# Refining a minibinder against the UPF0102 protein JHT90_08435

The target is JHT90_08435, a UPF0102 family protein from Gammaproteobacteria. The sequence used here may represent one domain of it.

Target sequence: MATHLVIGKAAEEMALQYLQSQHLTLIAKNWRCNYGEIDLIMTDKQSVIFIEVRYRKQTSWGEPAETVTYSKRQKLIKAASLFLQQNNSFSAKPCRFDVIAMTGELKNPAIRWLTNAFSLT

The starting binder, a miniprotein of 67 residues: MTVREALREVERRFRAYRRAFRRYLRVRDVDPGGPDGPETDDAVARAFFSRDAYVRARVALREARAQ

A model of the two together, with the target as the first chain:
């Protein structure tokens, strides 16, 4: 039976392949810093897109897969700030945060792509 | 959007970003929760999105000038 790490890696790889099929290009994968980790950083030639991948085997009757906690949101914003600071070539591009929410069996998950998932409020 | 309107938007967004960044600097030094305190977290987010709004306004100005 797959471990949490194996399942998370598989979900991230499927999200990456899905987003590449949607014409995004990978900048970085599992980018780590002192504030945390960004699952995928991609570009559509116009913007830098910071992506959180979420996977759940069953559709939750409580919290949808696309839900990102306030604490996680704040860590992602801090990590994205650091990424842009360290990678000046992207600092003049617009950016956004997206969520890939995956549910069901890993071999054929339902994928929801939620663009602009984070706002100031 | 005219070039004149785009220029005013860039100026407005730059001022907002400058204010948000200055606030971040003040809050970072005095937040009782330290660098991960709630006021610092809020200030980082406001600075981040204010910078992004300024970047988007600059893109819009570039596009207006190209028309």
């Amino acid at each position: 039976m797959a471990t949490h790490l194996v399942i998370g890696k598989a979900a991230e790889e499927m999200a990456l392949q899905y987003l590449q099929s949607q014409h995004l290009t990978l900048i970085a994968k599992n980018w780590r810093c002192n504030y945390g980790e960004i699952d995928l950083i991609m570009t559509d030639k116009q913007s830098v897109i910071f992506i959180e991948v979420r996977y759940r085997k069953q559709t939750s009757w409580g919290e949808p897969a696309e839900t990102v906690t306030y604490s996680k949101r704040q860590k992602l914003i801090k990590a994205a700030s650091l990424f842009l600071q360290q990678n000046n070539s992207f600092s003049a591009k617009p950016c956004r945060f997206d969520v890939i929410a995956m549910t069901g069996e890993l071999k054929n998950p339902a994928i929801r792509w939620l663009t602009n998932a984070f706002s100031l409020t | 959007m005219t070039v004149r309107e785009a220029l005013r938007e860039v100026e407005r967004r730059f001022r907002a970003y400058r204010r948000a960044f200055r606030r971040y600097l003040r809050v970072r030094d005095v937040d009782p929760g330290g660098p991960d305190g709630p006021e610092t977290d809020d200030a980082v987010a406001r600075a981040f999105f204010s910078r992004d709004a300024y970047v988007r306004a600059r893109v819009a100005l570039r596009e207006a000038r190209a028309q």

The site combines a helical stretch of the target (including Gln74, Ile77, Lys78, Ala80, Ser81 and Leu84), a loop (Ala92 to Pro94), a strand (Cys95 to Phe97) and a loop near the C-terminus (Phe118 and Leu120). The binder meets it mainly with its second helix.

All structures and binding effects here are computed estimates that only experiments could confirm. Every change is made in the binder, and each design is built on and compared with the current lead, the best design up to that point.

1. Ala45Met lengthens a small side chain in the second helix that rests against the target's Ile77. It seems from the prediction that this variant binds less strongly than the starting design, which remains the lead. Methionine keeps the Ile77 contact and reaches the target's Leu120, while the backbone of binder Pro35 gains a hydrogen bond to target Lys78. These added contacts do not explain the loss, though a long, flexible side chain may fit awkwardly here.

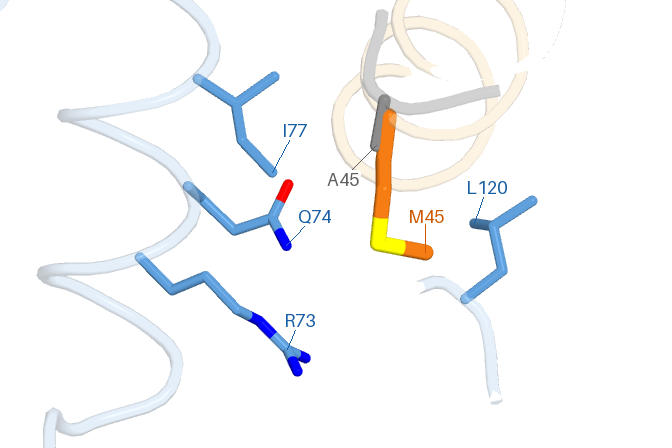
Ala45Met near target Ile77 and Leu120, with the old side chain gray, the new one orange and target residues blue. The close-ups each come from a single predicted structure, whose polar contacts are dashed; a bond that most other predictions lack is treated as absent in the text.

2. Asp36Ser/Phe48Ile changes a loop residue that forms a salt bridge with target Lys78 and a second-helix ring that lies against target Ile77, Ala80, Ser81, Leu84, Cys95 and Phe97. Introducing the pair sharply lowers predicted affinity, and it is dropped. The variant cannot be placed reliably on the target. Losing the charge, the broad aromatic surface or both could be responsible.

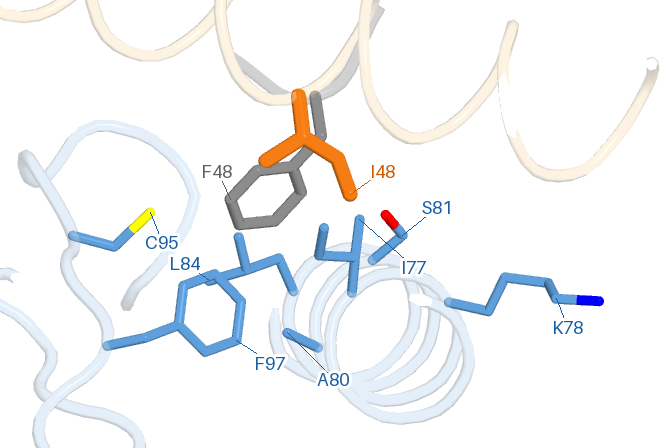
Phe48Ile, overlaid on the earlier design's pose, among target Ile77, Leu84, Cys95 and Phe97.

3. Pro38Arg/Asp41Asn alters the early part of the second helix. Pro38 has no steady target contact, while Asp41 leans on target Gln74, makes a backbone hydrogen bond to it and forms a salt bridge with Lys78. The pair leaves the binder a stronger one in the model, and this design becomes the current lead. Arg38 grazes target Tyr70, and Asn41 keeps the Gln74 contacts while hydrogen bonding to Lys78. Binder Asp42 gains a hydrogen bond to Tyr70, and the Pro35 backbone gains one to Lys78. This wider polar network may account for the gain, though neither change can be credited alone.

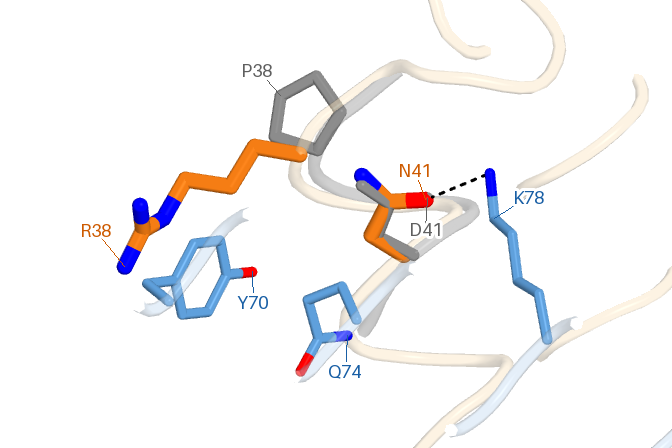
Pro38Arg and Asp41Asn with target Tyr70, Gln74 and Lys78.

4. Asp52Trp replaces a second-helix residue that sits against target Cys95 and hydrogen bonds to its backbone. In comparison to the current lead, this variant shows a large loss of predicted affinity and is set aside. No dependable binding arrangement emerges. A bulky, rigid indole probably cannot approach the target's strand as the small carboxylate does.

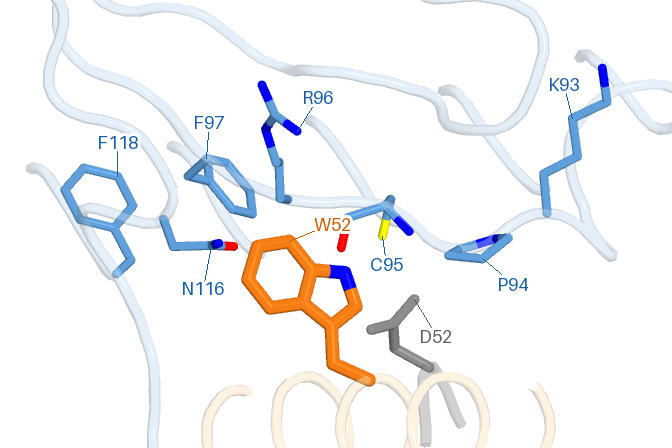
Asp52Trp beside target Pro94, Cys95, Arg96 and Phe97.

5. Phe48Lys/Asp52Leu changes both the ring that spans the target's helix and strand and the hydrogen-bonding partner of target Cys95. What the pair does, basically, is greatly reduce modelled binding, so the lead stands. The binder's position becomes uncertain. Either change could be at fault: lysine brings a charge to a largely nonpolar patch, and leucine's side chain cannot form a hydrogen bond.

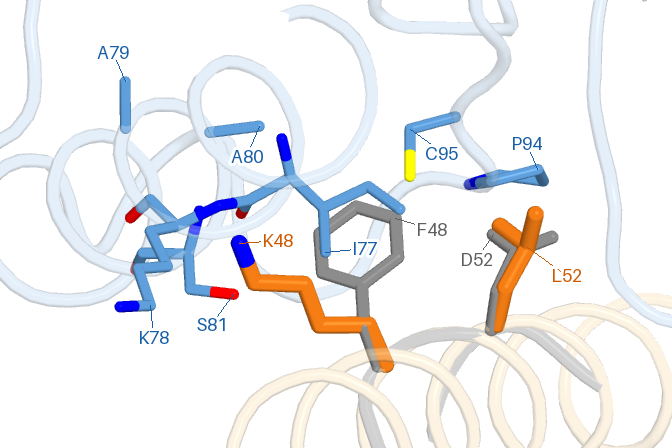
Phe48Lys and Asp52Leu, overlaid on the earlier design's pose, near target Ile77, Ser81 and Cys95.

6. Glu11Arg/Asn41Asp reverses a charge in the first helix, where Glu11 has no steady target contact, and returns aspartate to the position facing target Gln74 and Lys78. The variant seems, in the model, to bind about as strongly as the current lead, which is kept. Arg11 also makes no steady contact. Asp41 restores the salt bridge, while binder Pro35 loses its hydrogen bond to Lys78. Position 41 apparently accepts either residue, which hints that asparagine was not essential to the gain in design 3.

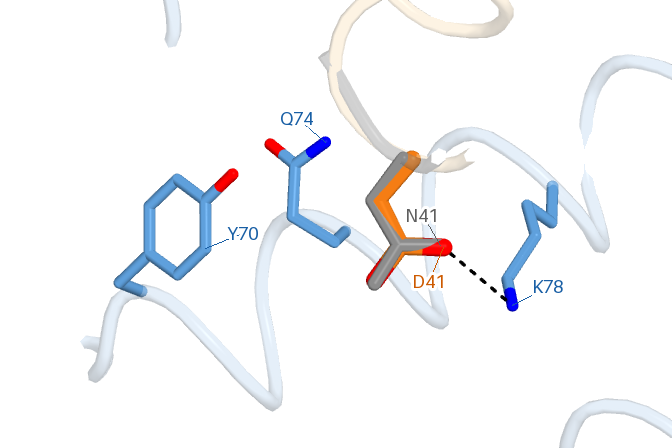
Asn41Asp with target Tyr70, Gln74 and Lys78.

7. Arg46Ile swaps a long, charged side chain in the second helix, lying against target Leu120, for a branched hydrocarbon. Introducing it keeps predicted affinity about level, and the lead is unchanged. Isoleucine still meets Leu120, although binder Phe49 loses touch with target Ser119. The contact at position 46 probably needs only some nonpolar surface, which both residues supply.

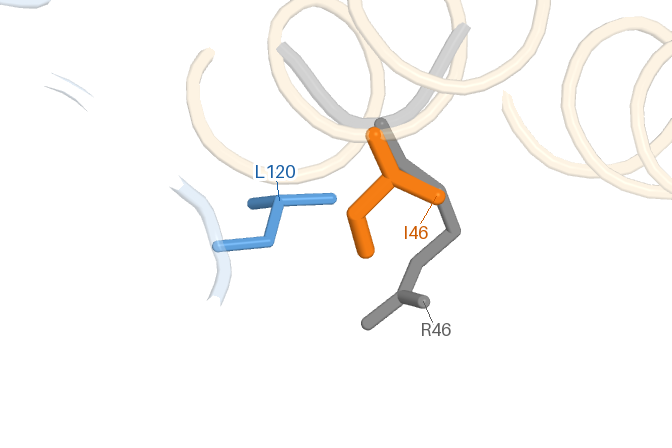
Arg46Ile next to target Leu120.

8. Asp52Tyr/Val55Ala puts a ring at the position that bonds to target Cys95 and trims a second-helix valine nestled against target Ala92, Lys93 and Pro94. The pair leaves the binder much weaker by prediction and is not kept. The model finds no convincing placement. Tyrosine may crowd the strand as tryptophan seems to, and alanine would cover less of the loop, but the two effects cannot be separated.

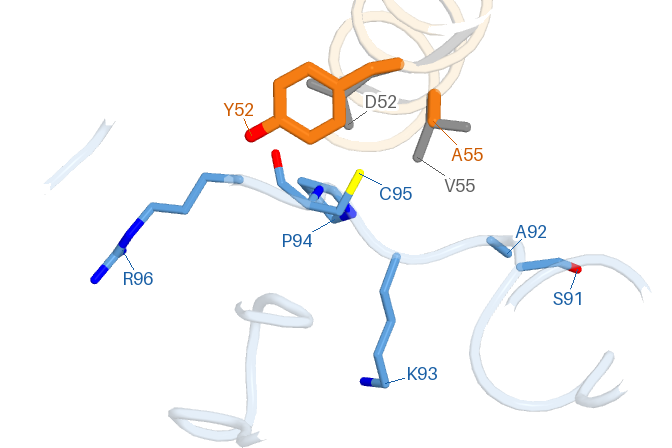
Asp52Tyr and Val55Ala, overlaid on the earlier design's pose, along target Ala92 to Cys95.

9. Asp52Phe changes only the aspartate that hydrogen bonds to the backbone of target Cys95. Compared with the current lead, the variant shows a steep drop in computed affinity and is discarded. Its position on the target is unresolved. Phenylalanine adds bulk with no polar group, which would likely leave that part of the target's backbone without a partner.

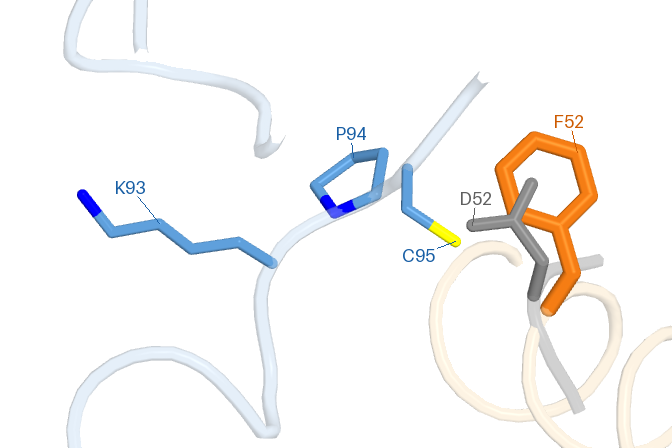
Asp52Phe beside target Lys93, Pro94 and Cys95.

10. Phe49Val shrinks a second-helix ring that touches target Ile77, Phe97, Phe118, Ser119 and Leu120. The predicted effect is, basically, a severe reduction in binding, and the lead stays. No trustworthy complex is obtained. Valine is hydrophobic too, but it is probably too short to span this patch, and its branching near the backbone suits a helix less well.

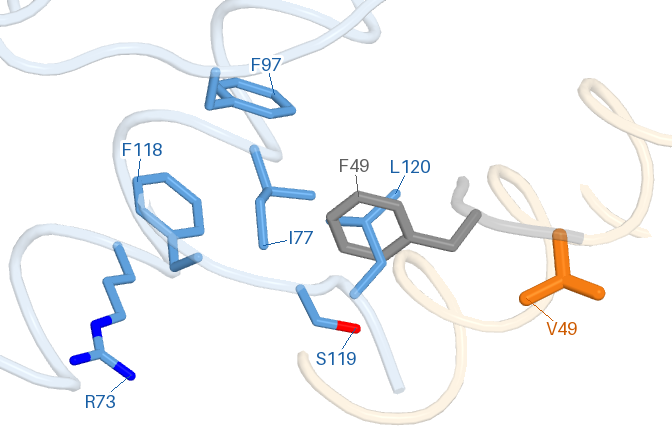
Phe49Val among target Ile77, Phe97, Phe118 and Leu120.

11. Asp42Asn/Ala45Met neutralizes the residue that hydrogen bonds to target Tyr70 and enlarges the alanine next to target Ile77. It seems from the model that this variant binds far less strongly than the current lead, so it goes no further. Asn42 keeps the hydrogen bond, and Met45 again touches both Ile77 and Leu120, so the contacts offer no explanation. Methionine was unfavorable alone in design 1 and may contribute here, but the share due to Asp42Asn is unknown.

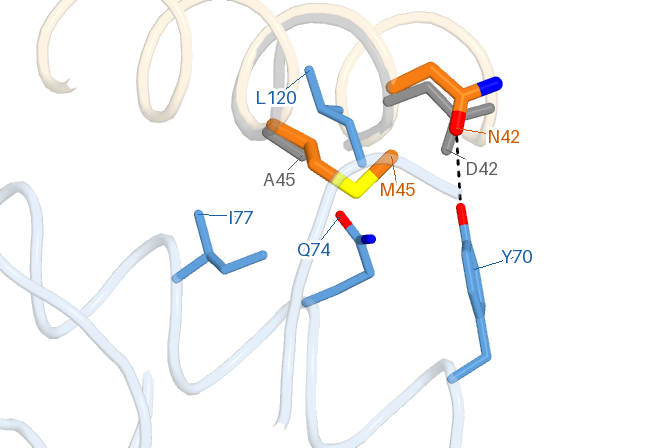
Asp42Asn and Ala45Met with target Tyr70, Gln74, Ile77 and Leu120.

12. Ala45Met/Phe48Gly enlarges the same alanine beside target Ile77 and removes the ring that reaches from Ile77 across to Phe97. Introducing both lowers expected affinity drastically, and neither is carried forward. The binder has no well-defined position. Glycine would leave a gap and tends to loosen helices, and methionine one turn away apparently cannot compensate.

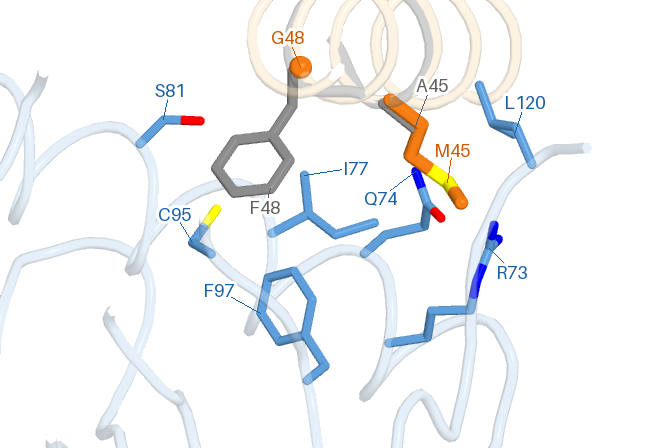
Ala45Met and Phe48Gly, overlaid on the earlier design's pose, near target Ile77, Ser81, Phe97 and Leu120.

13. Pro35Gln/Arg56Asp changes residues near opposite ends of the interface. Pro35, in the loop, makes a backbone hydrogen bond to target Lys78, while Arg56, in the second helix, lies against target Pro94 and hydrogen bonds to the Cys95 backbone. The pair makes for a far weaker predicted binder and is dropped. No reliable bound structure results. Aspartate lacks arginine's reach and hydrogen-bond donors, and removing proline may relax the loop, so either could matter.

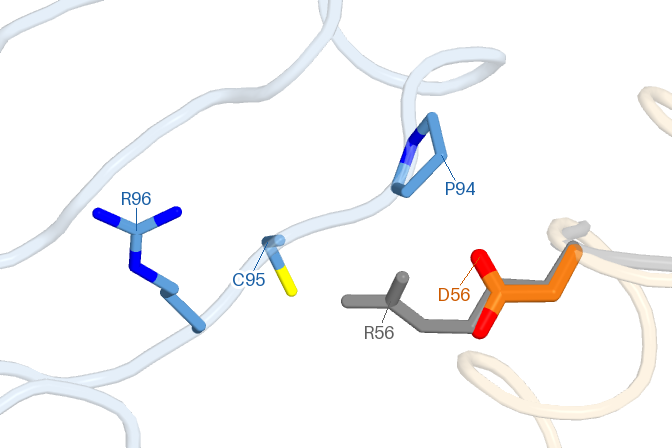
Arg56Asp, overlaid on the earlier design's pose, by target Pro94, Cys95 and Arg96.

14. Asn41Pro/Arg51Val replaces the partner of target Gln74 and Lys78, along with a second-helix arginine that in the current lead hydrogen bonds to the backbone of target Ser91. Relative to that lead, the variant shows a major loss of predicted affinity and is not adopted. The model cannot settle on how it binds. Neither new side chain can hydrogen bond, and proline may also distort the helix.

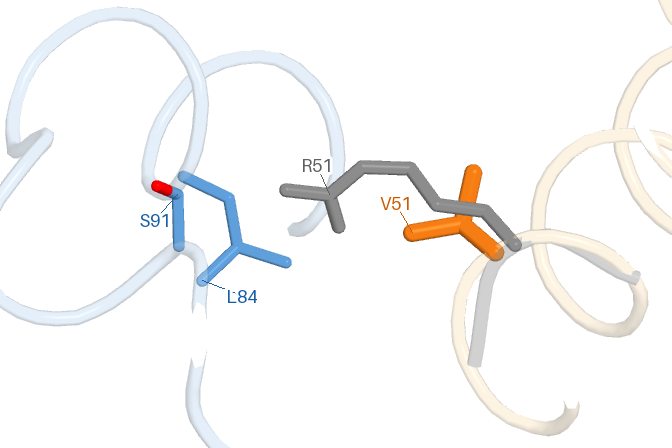
Arg51Val, overlaid on the earlier design's pose, near target Leu84 and Ser91.

15. Asp52Gln puts a slightly longer, neutral side chain in place of the aspartate bonded to target Cys95. What it does, essentially, is leave computed binding as it was, so the lead is retained. Glutamine keeps both the backbone hydrogen bond and the close contact with Cys95, although binder Ala45 loses contact with target Ile77. Taken with the other variants at position 52, this suggests that a slim polar side chain matters more than a negative charge.

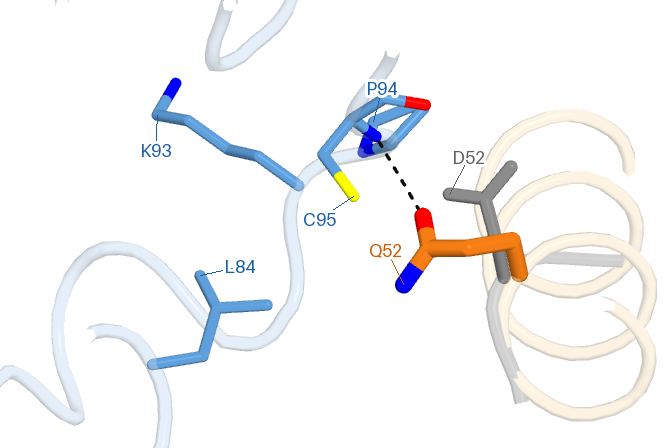
Asp52Gln with target Leu84, Lys93, Pro94 and Cys95.

16. Phe49Tyr adds a hydroxyl to the ring that lies among target Ile77, Phe97, Phe118, Ser119 and Leu120. The variant appears in the prediction to bind less strongly than the current lead, and phenylalanine stays. Tyrosine holds on to Ile77 and Leu120 but loses the other contacts. The hydroxyl probably fits poorly against the target's aromatic residues and shifts the ring away, though the predicted cost is smaller than with valine.

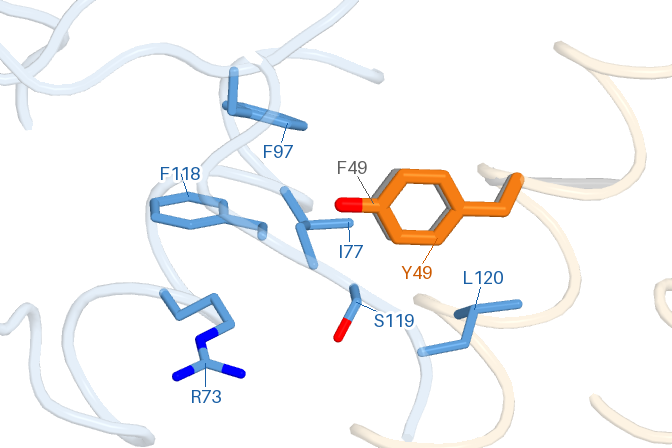
Phe49Tyr among target Ile77, Phe97, Phe118, Ser119 and Leu120.

17. Asp36Lys/Phe48Leu reverses the charge that pairs with target Lys78 and substitutes an aliphatic side chain for the ring touching target Ile77, Leu84, Phe97 and their neighbors. Introducing the pair lowers modelled affinity steeply, and the lead is unchanged. The variant's placement is again doubtful. Lys36 could repel Lys78, and leucine may not fill the space left by the ring.

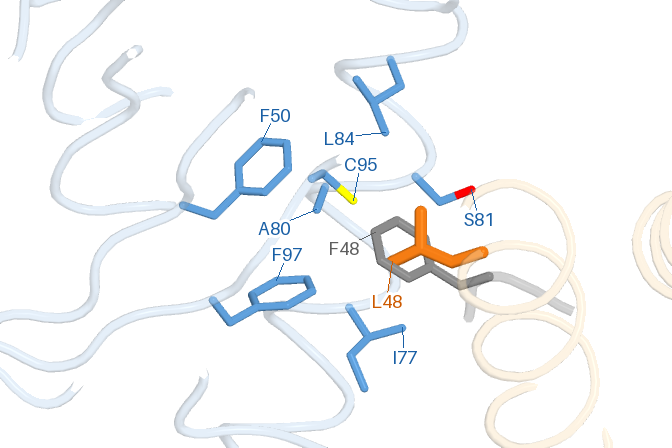
Phe48Leu among target Ile77, Ser81, Leu84, Cys95 and Phe97.

18. Val44Phe enlarges a second-helix residue that, in the current lead, only brushes target Ile77 and Lys78. The change leaves the binder a stronger one by prediction, and this design becomes the lead. The ring settles against Ile77, Lys78 and Ser81. Binder Asp42 now also rests against target Tyr70, while Pro35 loses its hydrogen bond to Lys78. Phenylalanine probably fills space that valine left open, covering isoleucine and the hydrocarbon stem of the lysine.

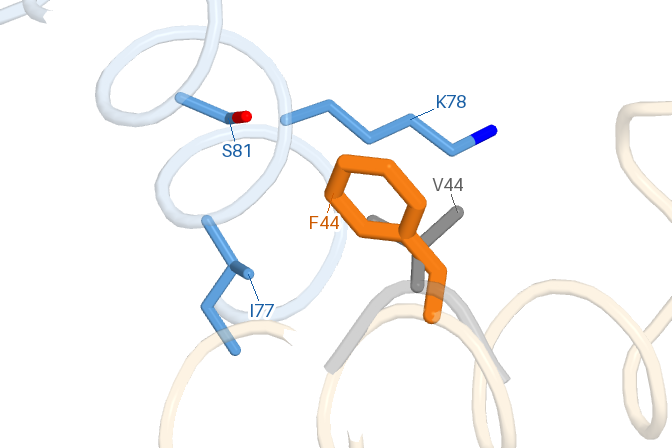
Val44Phe with target Ile77, Lys78 and Ser81.

Design 18 is the best overall, carrying Pro38Arg/Asp41Asn/Val44Phe. It is predicted to bind far more strongly than the starting design, and its interface is modelled with confidence.

Final sequence: MTVREALREVERRFRAYRRAFRRYLRVRDVDPGGPDGRETNDAFARAFFSRDAYVRARVALREARAQ

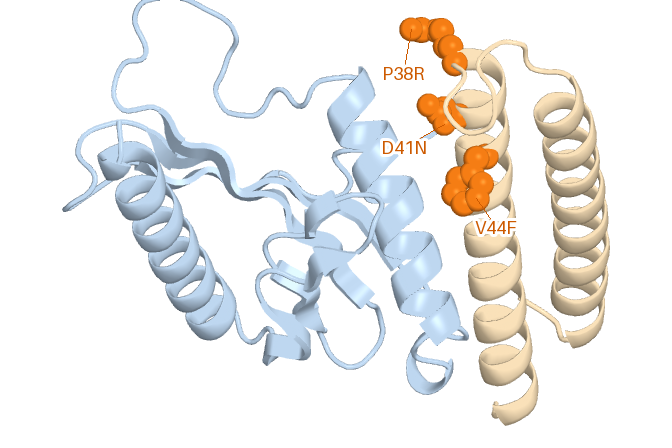
The whole final complex, with the target pale blue, the binder pale orange and the side chains that differ from the start as orange spheres.

For this target, the predictions favor a helix that presents phenylalanines at binder positions 44, 48 and 49, clustered around target Ile77 and together reaching Ser81, Leu84, Phe97 and Leu120. Position 49 does worse with either valine or tyrosine. Every design that replaces Phe48 fares badly, although each also carries a second change. Between these rings, position 45 does better as alanine than as methionine.

Around that core, the predictions favor polar partners. Binder position 52 suits aspartate or glutamine, which can hydrogen bond to the backbone of target Cys95. At the other end, the best design pairs Asp36 and Asn41 with target Lys78, and Arg38 and Asp42 with target Tyr70. Aspartate also appears acceptable at 41, and position 46 takes arginine or isoleucine. Binder Arg51, Val55, Arg56 and Val59 line the target from Ser91 to Cys95 and seem worth keeping, although none is tested alone.

The predictions argue against aromatic bulk at 52, against shrinking or adding polarity to the central rings, and against assuming that more contacts mean tighter binding. Extra size pays off in the model at position 44, where the original side chain hardly reaches a surface that a ring can cover.